How do you grip a surface that mixes oily side chains with exposed backbone and an acidic tail? This site on an antitoxin SocA-like Panacea domain-containing protein posed that problem to a 92-residue minibinder, which had to cover the hydrophobic groups while leaving the polar ones with partners. All structures and binding effects here were computed rather than measured, and they may be mistaken.

Target sequence: MHDARNIANILVRKAAEDGNTLTPMQLLKLVYIAHGWMLGLYGVPLIRNPIQAWKFGPVIPVLYYSIRQFRDNPVVGEIACEQNDPDLVLVETNLLEQIYAQYGGKSGIALSNLTHKEGSPWDRVFDEERYGVVIPNDIIQEHYAQLAE

Starting binder: SNAEFDRYVQSPGAQSVSAFAGFDNDDLARAARAILENVLRRVRRGSGSARTPEQRREKAEEILRLLEQVARAGDDREELERLLEAAIALLD

Computed backbone of the complex, before any changes:
Amino acid sequence: MHDARNIANILVRKAAEDGNTLTPMQLLKLVYIAHGWMLGLYGVPLIRNPIQAWKFGPVIPVLYYSIRQFRDNPVVGEIACEQNDPDLVLVETNLLEQIYAQYGGKSGIALSNLTHKEGSPWDRVFDEERYGVVIPNDIIQEHYAQLAE
Amino acid sequence: SNAEFDRYVQSPGAQSVSAFAGFDNDDLARAARAILENVLRRVRRGSGSARTPEQRREKAEEILRLLEQVARAGDDREELERLLEAAIALLD
């Protein structure tokens, strides 16, 4: 398992190789979607950090607070992370390449809409009365496994 | 959509048992189980190469036997890698 900030840095570097950039909203959703597909395809979590149901969709708070200063502008520079994670396993690297290829061109708004629509893991746990409920990996895995069918 | 993403992620060129070599035994077992369960759902739904009811029954029985073997493998990494390879071979 990896810290979400380290996964986000991989995506930022991938975008830079293509001459592109990613906004905070794009990064938050891409890391979440990658975690969801890793669970759905292989039953193995990509990130160790909790994912919470916020008003406008799933959020990874450790990543959000690390990049919120960019607002709706491109994230520039390396995101600081004190976690010394192991190297990615090849299946994780291959997944991140496929996630970037499939989703990296979508706007943050489009990715947000994709991840908080009716029937999503977010929708199944979101509670207007209790902000920041953790979205369990079991619910995320079930959803993305069904999407893989 | 799901079908398009499934095609990209599960491409045979991207998947071999060696792609999982960095996983510990628990994660190998999780991966083998998840792949087998995903294939089983496709078979039961009538998706994939098993076109007749008899072909689907035979394939479902094979998958269920592999799932039982994953559950029994314990710390036997060589067995887990064999089961994972068998699971990957059943993808499409």

At the start, the binder's first helix laid F5 and V9 against a target patch that included W37, L41 and I99. The following loop set A19, F20 and F23 around target V91, and the second helix ran past target Y42 to E149. Each step mutated the baseline, meaning the best binder so far.

Step 1 tried Y8R+D27Q, and predicted affinity increased. Binder Y8 had grazed target Q98, whereas R8 grazed Q102, and Q27 rested on target V44 as the aspartate had. The binder also shifted, bringing its F5 to target L114 and its V9 to target W37. Removing a negative charge and adding a positive one may have suited this acidic target, but neither mutation was tested alone. Both entered the baseline.

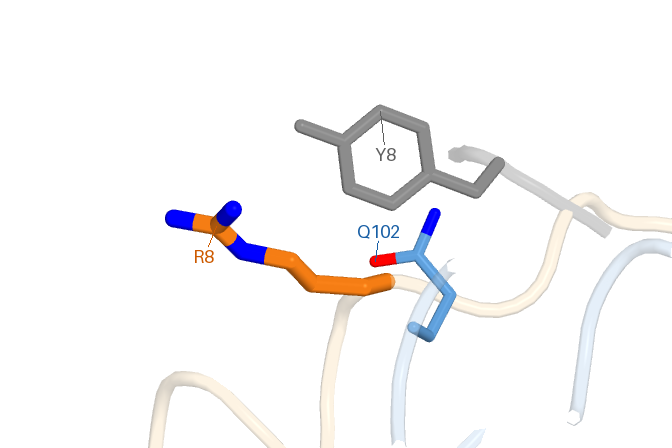
Y8R near target Q102, with the old binder laid onto the new pose, the old side chain gray, the new one orange and the target residue blue. In every panel, a dashed line is a polar contact in that particular model; only those that persist from model to model count as bonds in the text.

With A19V in step 2, the modelled interaction got far weaker. Binder A19 had nestled against target L90 and V91 and shared a backbone hydrogen bond with V91, but the variant had no reliable placement. Valine branches right beside the backbone, which may have hindered that close approach.

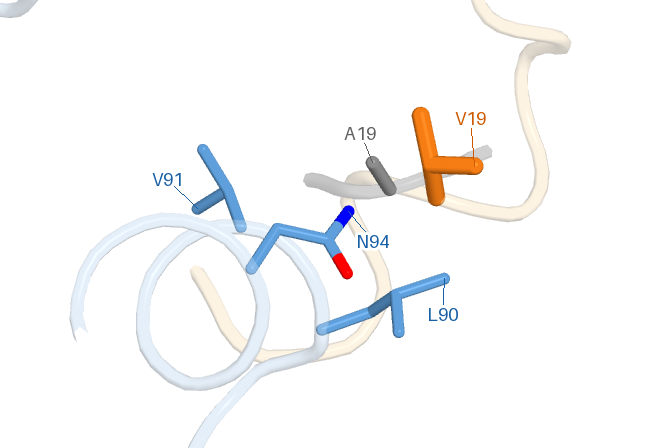
A19V overlaid on the baseline pose, beside target L90, V91 and N94.

Step 3, Q10N+A19V, was far inferior by the score. Binder Q10 had touched target Q98 and hydrogen bonded to it through the backbone; now no convincing complex formed. Since A19V alone had done the same, the effect of the shorter amide at position 10 stayed hidden.

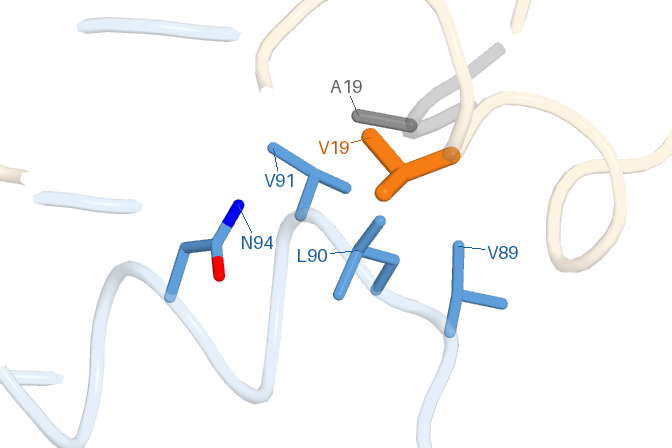
A19V on the baseline pose, with target V89, L90, V91 and N94.

F5L+R41E came in step 4, and predicted affinity decreased sharply. Binder F5 had leaned on target K106 and L114, while binder R41 made a salt bridge with target E149. The variant found no dependable pose. A smaller hydrophobic side chain, an acid facing another acid, or both could have been responsible.

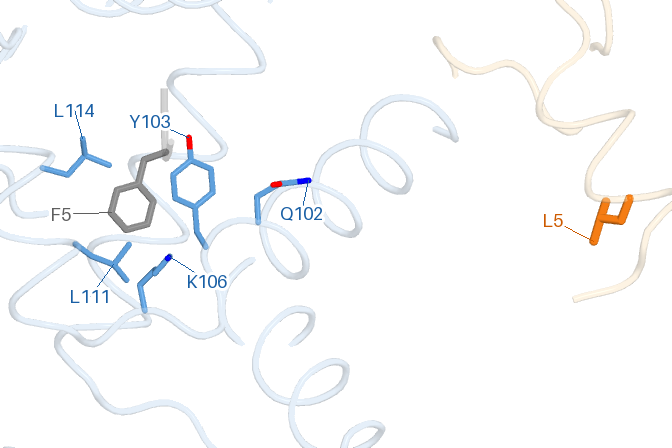
F5L on the baseline pose, among target Q102, Y103, K106 and L114.

In step 5, A19M+R51L made the modelled interaction much weaker. Methionine replaced the alanine against target L90 and V91, and binder R51 had no lasting target contact to lose. With no trustworthy structure for the pair, the contacts could not say which mutation mattered or why.

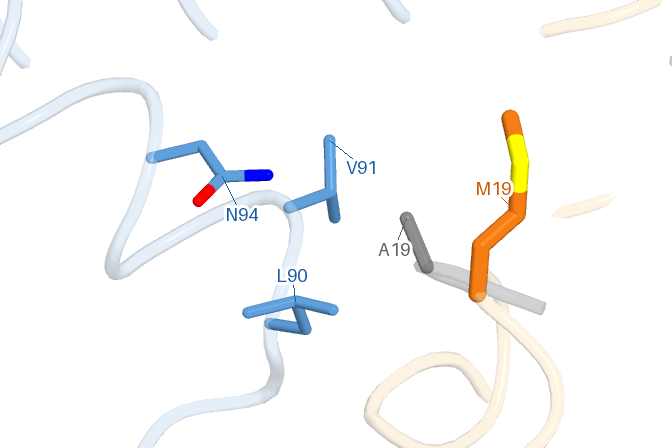
A19M overlaid on the baseline pose, near target L90, V91 and N94.

Step 6 introduced E4D, which left predicted affinity about the same. Neither acid engaged the target steadily, so shortening the side chain while keeping its charge probably mattered little. The baseline kept E4.

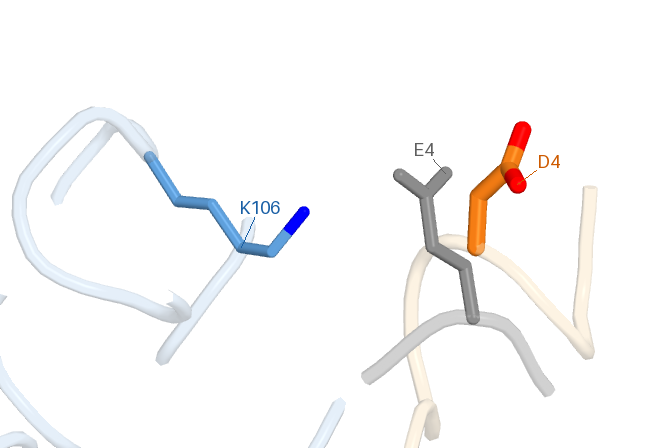
E4D shown with target K106.

The pair in step 7, F5Y+A31F, was greatly inferior by the score, with no credible binding pose. Tyrosine added a hydroxyl to the ring that had met target K106 and L114. Binder A31 had sat close enough to target Y42 for their backbones to hydrogen bond, so a phenyl ring there may have lacked room, although the two effects were not separated.

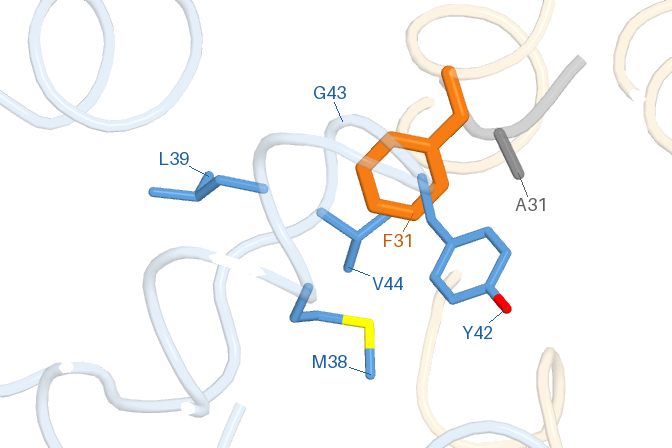
A31F on the baseline pose, beside target M38, Y42, G43 and V44.

For F20Y+Q27W in step 8, predicted affinity decreased steeply. Binder F20 had lain against target Y42 and V91, and binder Q27 against target V44, but the variant could not be placed with confidence. Burying a hydroxyl or accommodating a large indole could each have been costly.

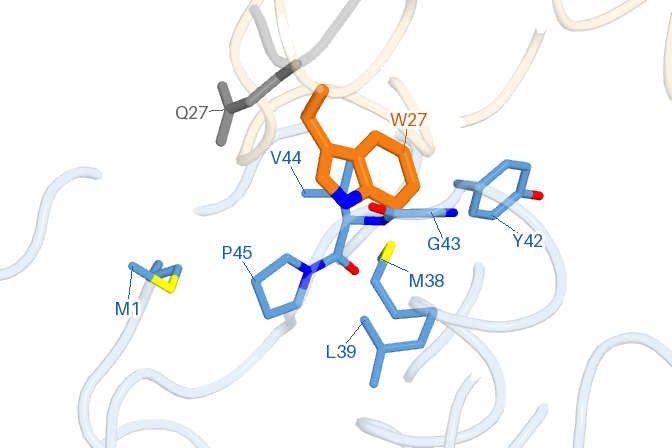
Q27W on the baseline pose, near target M38, Y42, V44 and P45.

Step 9 combined V9N+R41H, and the modelled interaction became far weaker. No clear pose emerged. Asparagine put a polar amide where binder V9 had met target W37, and histidine, short and mostly neutral, was an unlikely substitute in the salt bridge to target E149. Either change might explain the result.

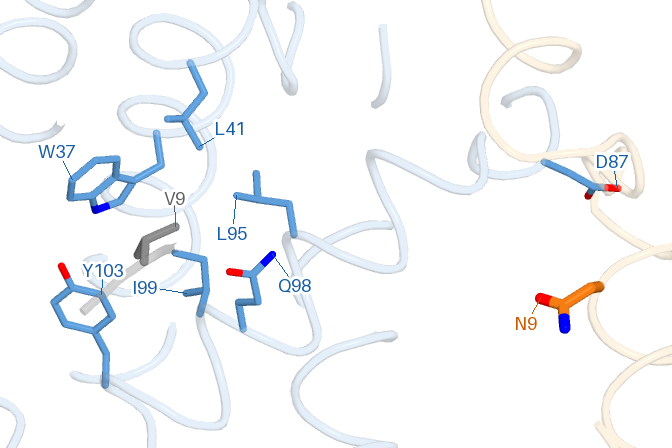
V9N on the baseline pose, among target W37, L41, L95 and I99.

Step 10, D6A, was superior by the score. Binder D6 had formed a salt bridge with target K117 and touched L147, while alanine sat against target A148. The pose shifted: binder F5 left target L114 for W37, and binder N2 gained target W37 and L147. A small, uncharged side chain apparently let the first helix settle in a way that outweighed the lost salt bridge. D6A joined the baseline.

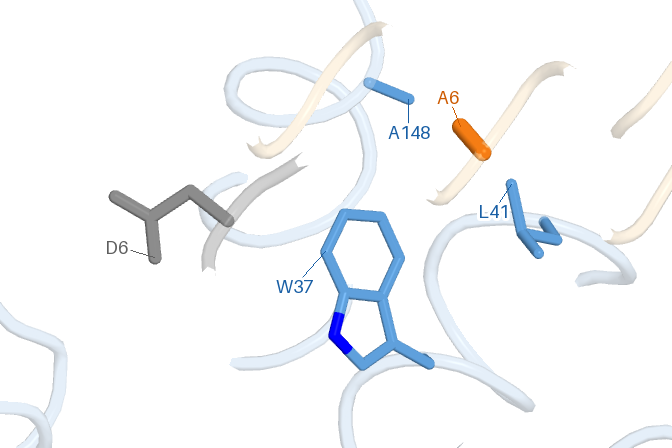
D6A with target W37, L41 and A148, the old binder laid onto the new pose.

After Q10L+N38Y in step 11, the modelled interaction was essentially unchanged. Leucine covered target L41 and Y42 just as glutamine had. At binder position 38, a hydrogen bond to the backbone of target G40 gave way to contact with target A148, perhaps an even trade. Neither mutation was kept.

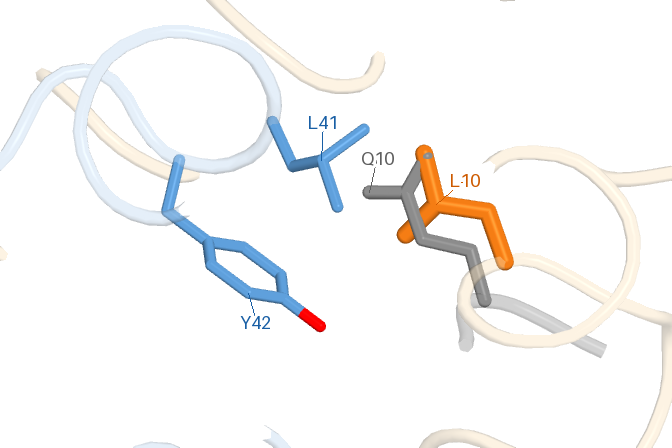
Q10L beside target L41 and Y42.

Step 12 tested F23Y+I35A, and predicted affinity decreased. Binder Y23 kept the ring's contacts with target M38, V44, V89, V91 and E92 and added a hydrogen bond to E92. Binder I35, however, had pressed on target Y42, and alanine only brushed target L41. The lost packing was a plausible cause, though the new hydroxyl may have carried its own cost.

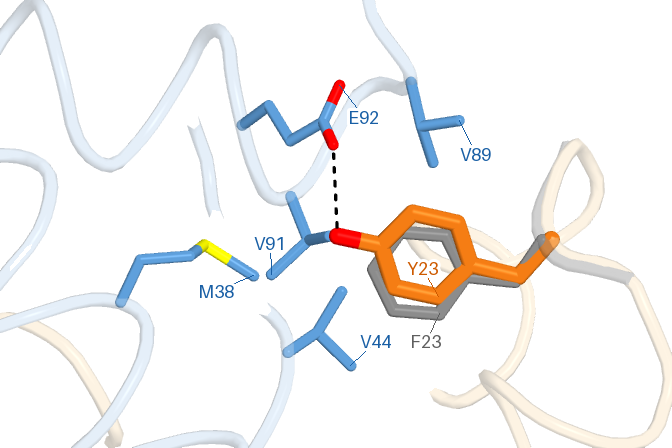
F23Y among target M38, V44, V89, V91 and E92.

Q15Y+A31D, in step 13, proved far inferior by the score. Both original residues had hydrogen bonded to target Y42. In a shifted pose, binder Y15 lay on target L90, V91 and N94, and binder D31 on target V89 and L90, bonding to the L90 backbone. Binder A19 lost its backbone bond to target V91. The new contacts seemingly could not replace the old ones.

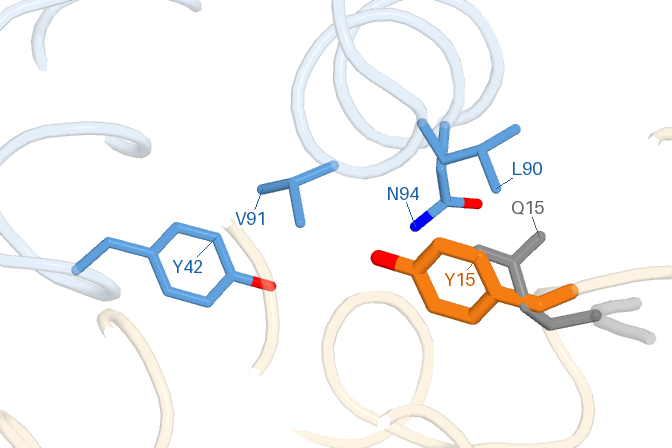
Q15Y with target Y42, L90, V91 and N94, the old binder laid onto the new pose.

Step 14 brought R8Y+A31F, and the modelled interaction got much weaker, leaving no reliable pose. By now binder R8 was hydrogen bonding to target Q98 and Q102, so restoring tyrosine put those bonds at risk. A31F again placed bulk at the backbone contact with target Y42, making it a recurring but unproven suspect.

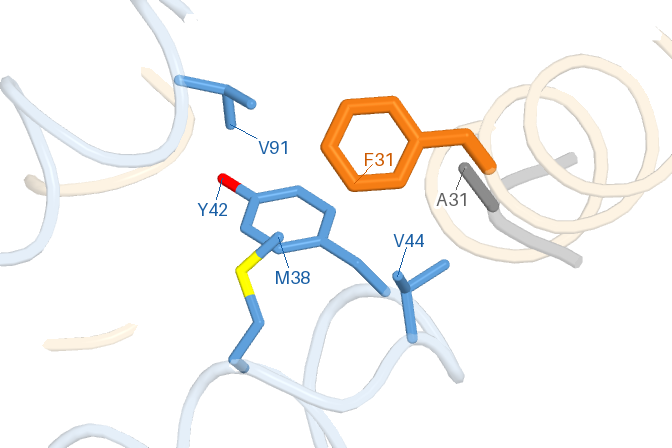
A31F near target M38, Y42, V44 and V91.

With A19F in step 15, predicted affinity held roughly level. Phenylalanine kept the contacts with target L90 and V91 and the backbone bond to V91, adding another to L90. Size alone therefore seemed not to explain the earlier results at this position. Valine's branching remained a candidate, and the methionine pair stayed unexplained. The baseline retained A19.

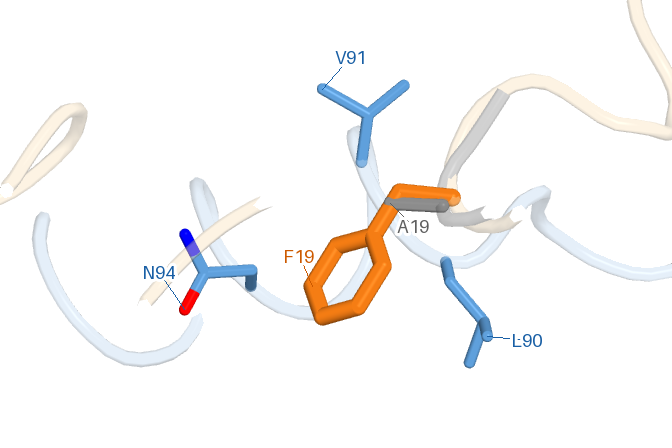
A19F beside target L90, V91 and N94.

Step 16 made the single mutation A31W, and predicted affinity decreased greatly. The indole reached target M38, V44, V91 and E92, but the backbone bonds from binder position 31 to target Y42 and from binder A19 to target V91 both disappeared. Bulk here probably pried apart backbones that needed to stay close.

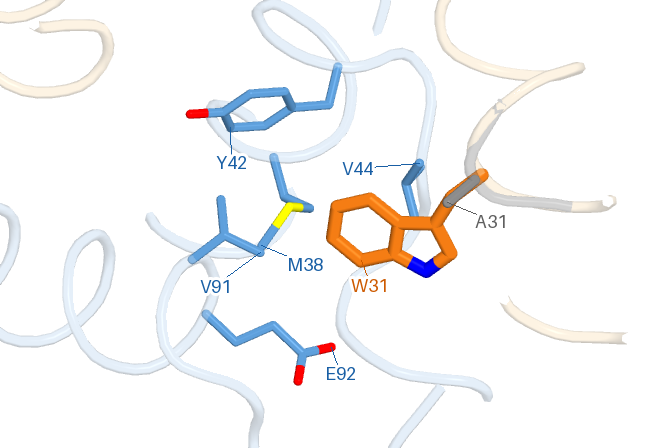
A31W with target M38, Y42, V44, V91 and E92, the old binder laid onto the new pose.

F20W, in step 17, was about equal to the baseline by the score. Tryptophan rested on target Y42 and V91 as phenylalanine had, suggesting room for a larger ring but little reward. It was not carried forward.

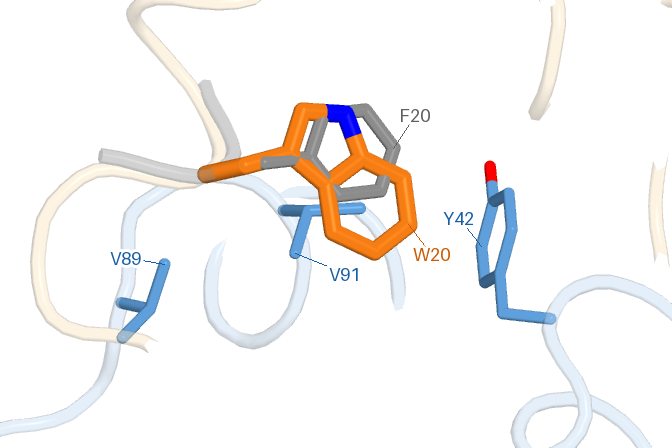
F20W beside target Y42, V89 and V91.

The best design overall was the one from step 10, carrying D6A+Y8R+D27Q. It was far superior to the start by the score, and its interface was predicted with confidence.

Final binder: SNAEFARRVQSPGAQSVSAFAGFDNDQLARAARAILENVLRRVRRGSGSARTPEQRREKAEEILRLLEQVARAGDDREELERLLEAAIALLD

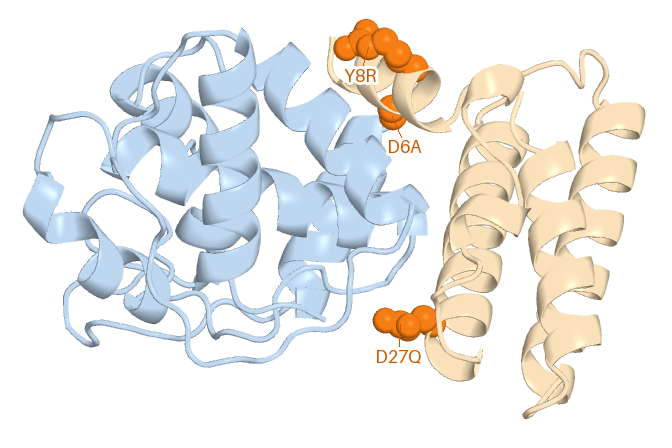
The whole final complex, with the target pale blue, the binder pale orange and side chains that differ from the start as orange spheres.

The predictions favored a first helix with hydrophobic F5 and V9 covering target W37, L41, L95 and I99, a small neutral residue at position 6 against target A148, and R8 reaching target Q98 and Q102. In the binder's loop, they favored aromatic rings at 20 and 23 around target V91, with alanine or phenylalanine at 19 preserving the backbone bond. The preferred second helix offered neutral Q27 to target V44, tiny A31 and hydrophobic I35 to target Y42, and positive R41 and R45 to target E149.

The clearest things to avoid were valine at binder position 19 and bulk at 31. Paired mutations also cautioned, less directly, against a polar residue at 9, an acid at 31, trimming I35 or losing the positive charge at 41. Extra side-chain contacts did not raise predicted affinity when they came at the expense of the backbone hydrogen bonds to target Y42 and V91.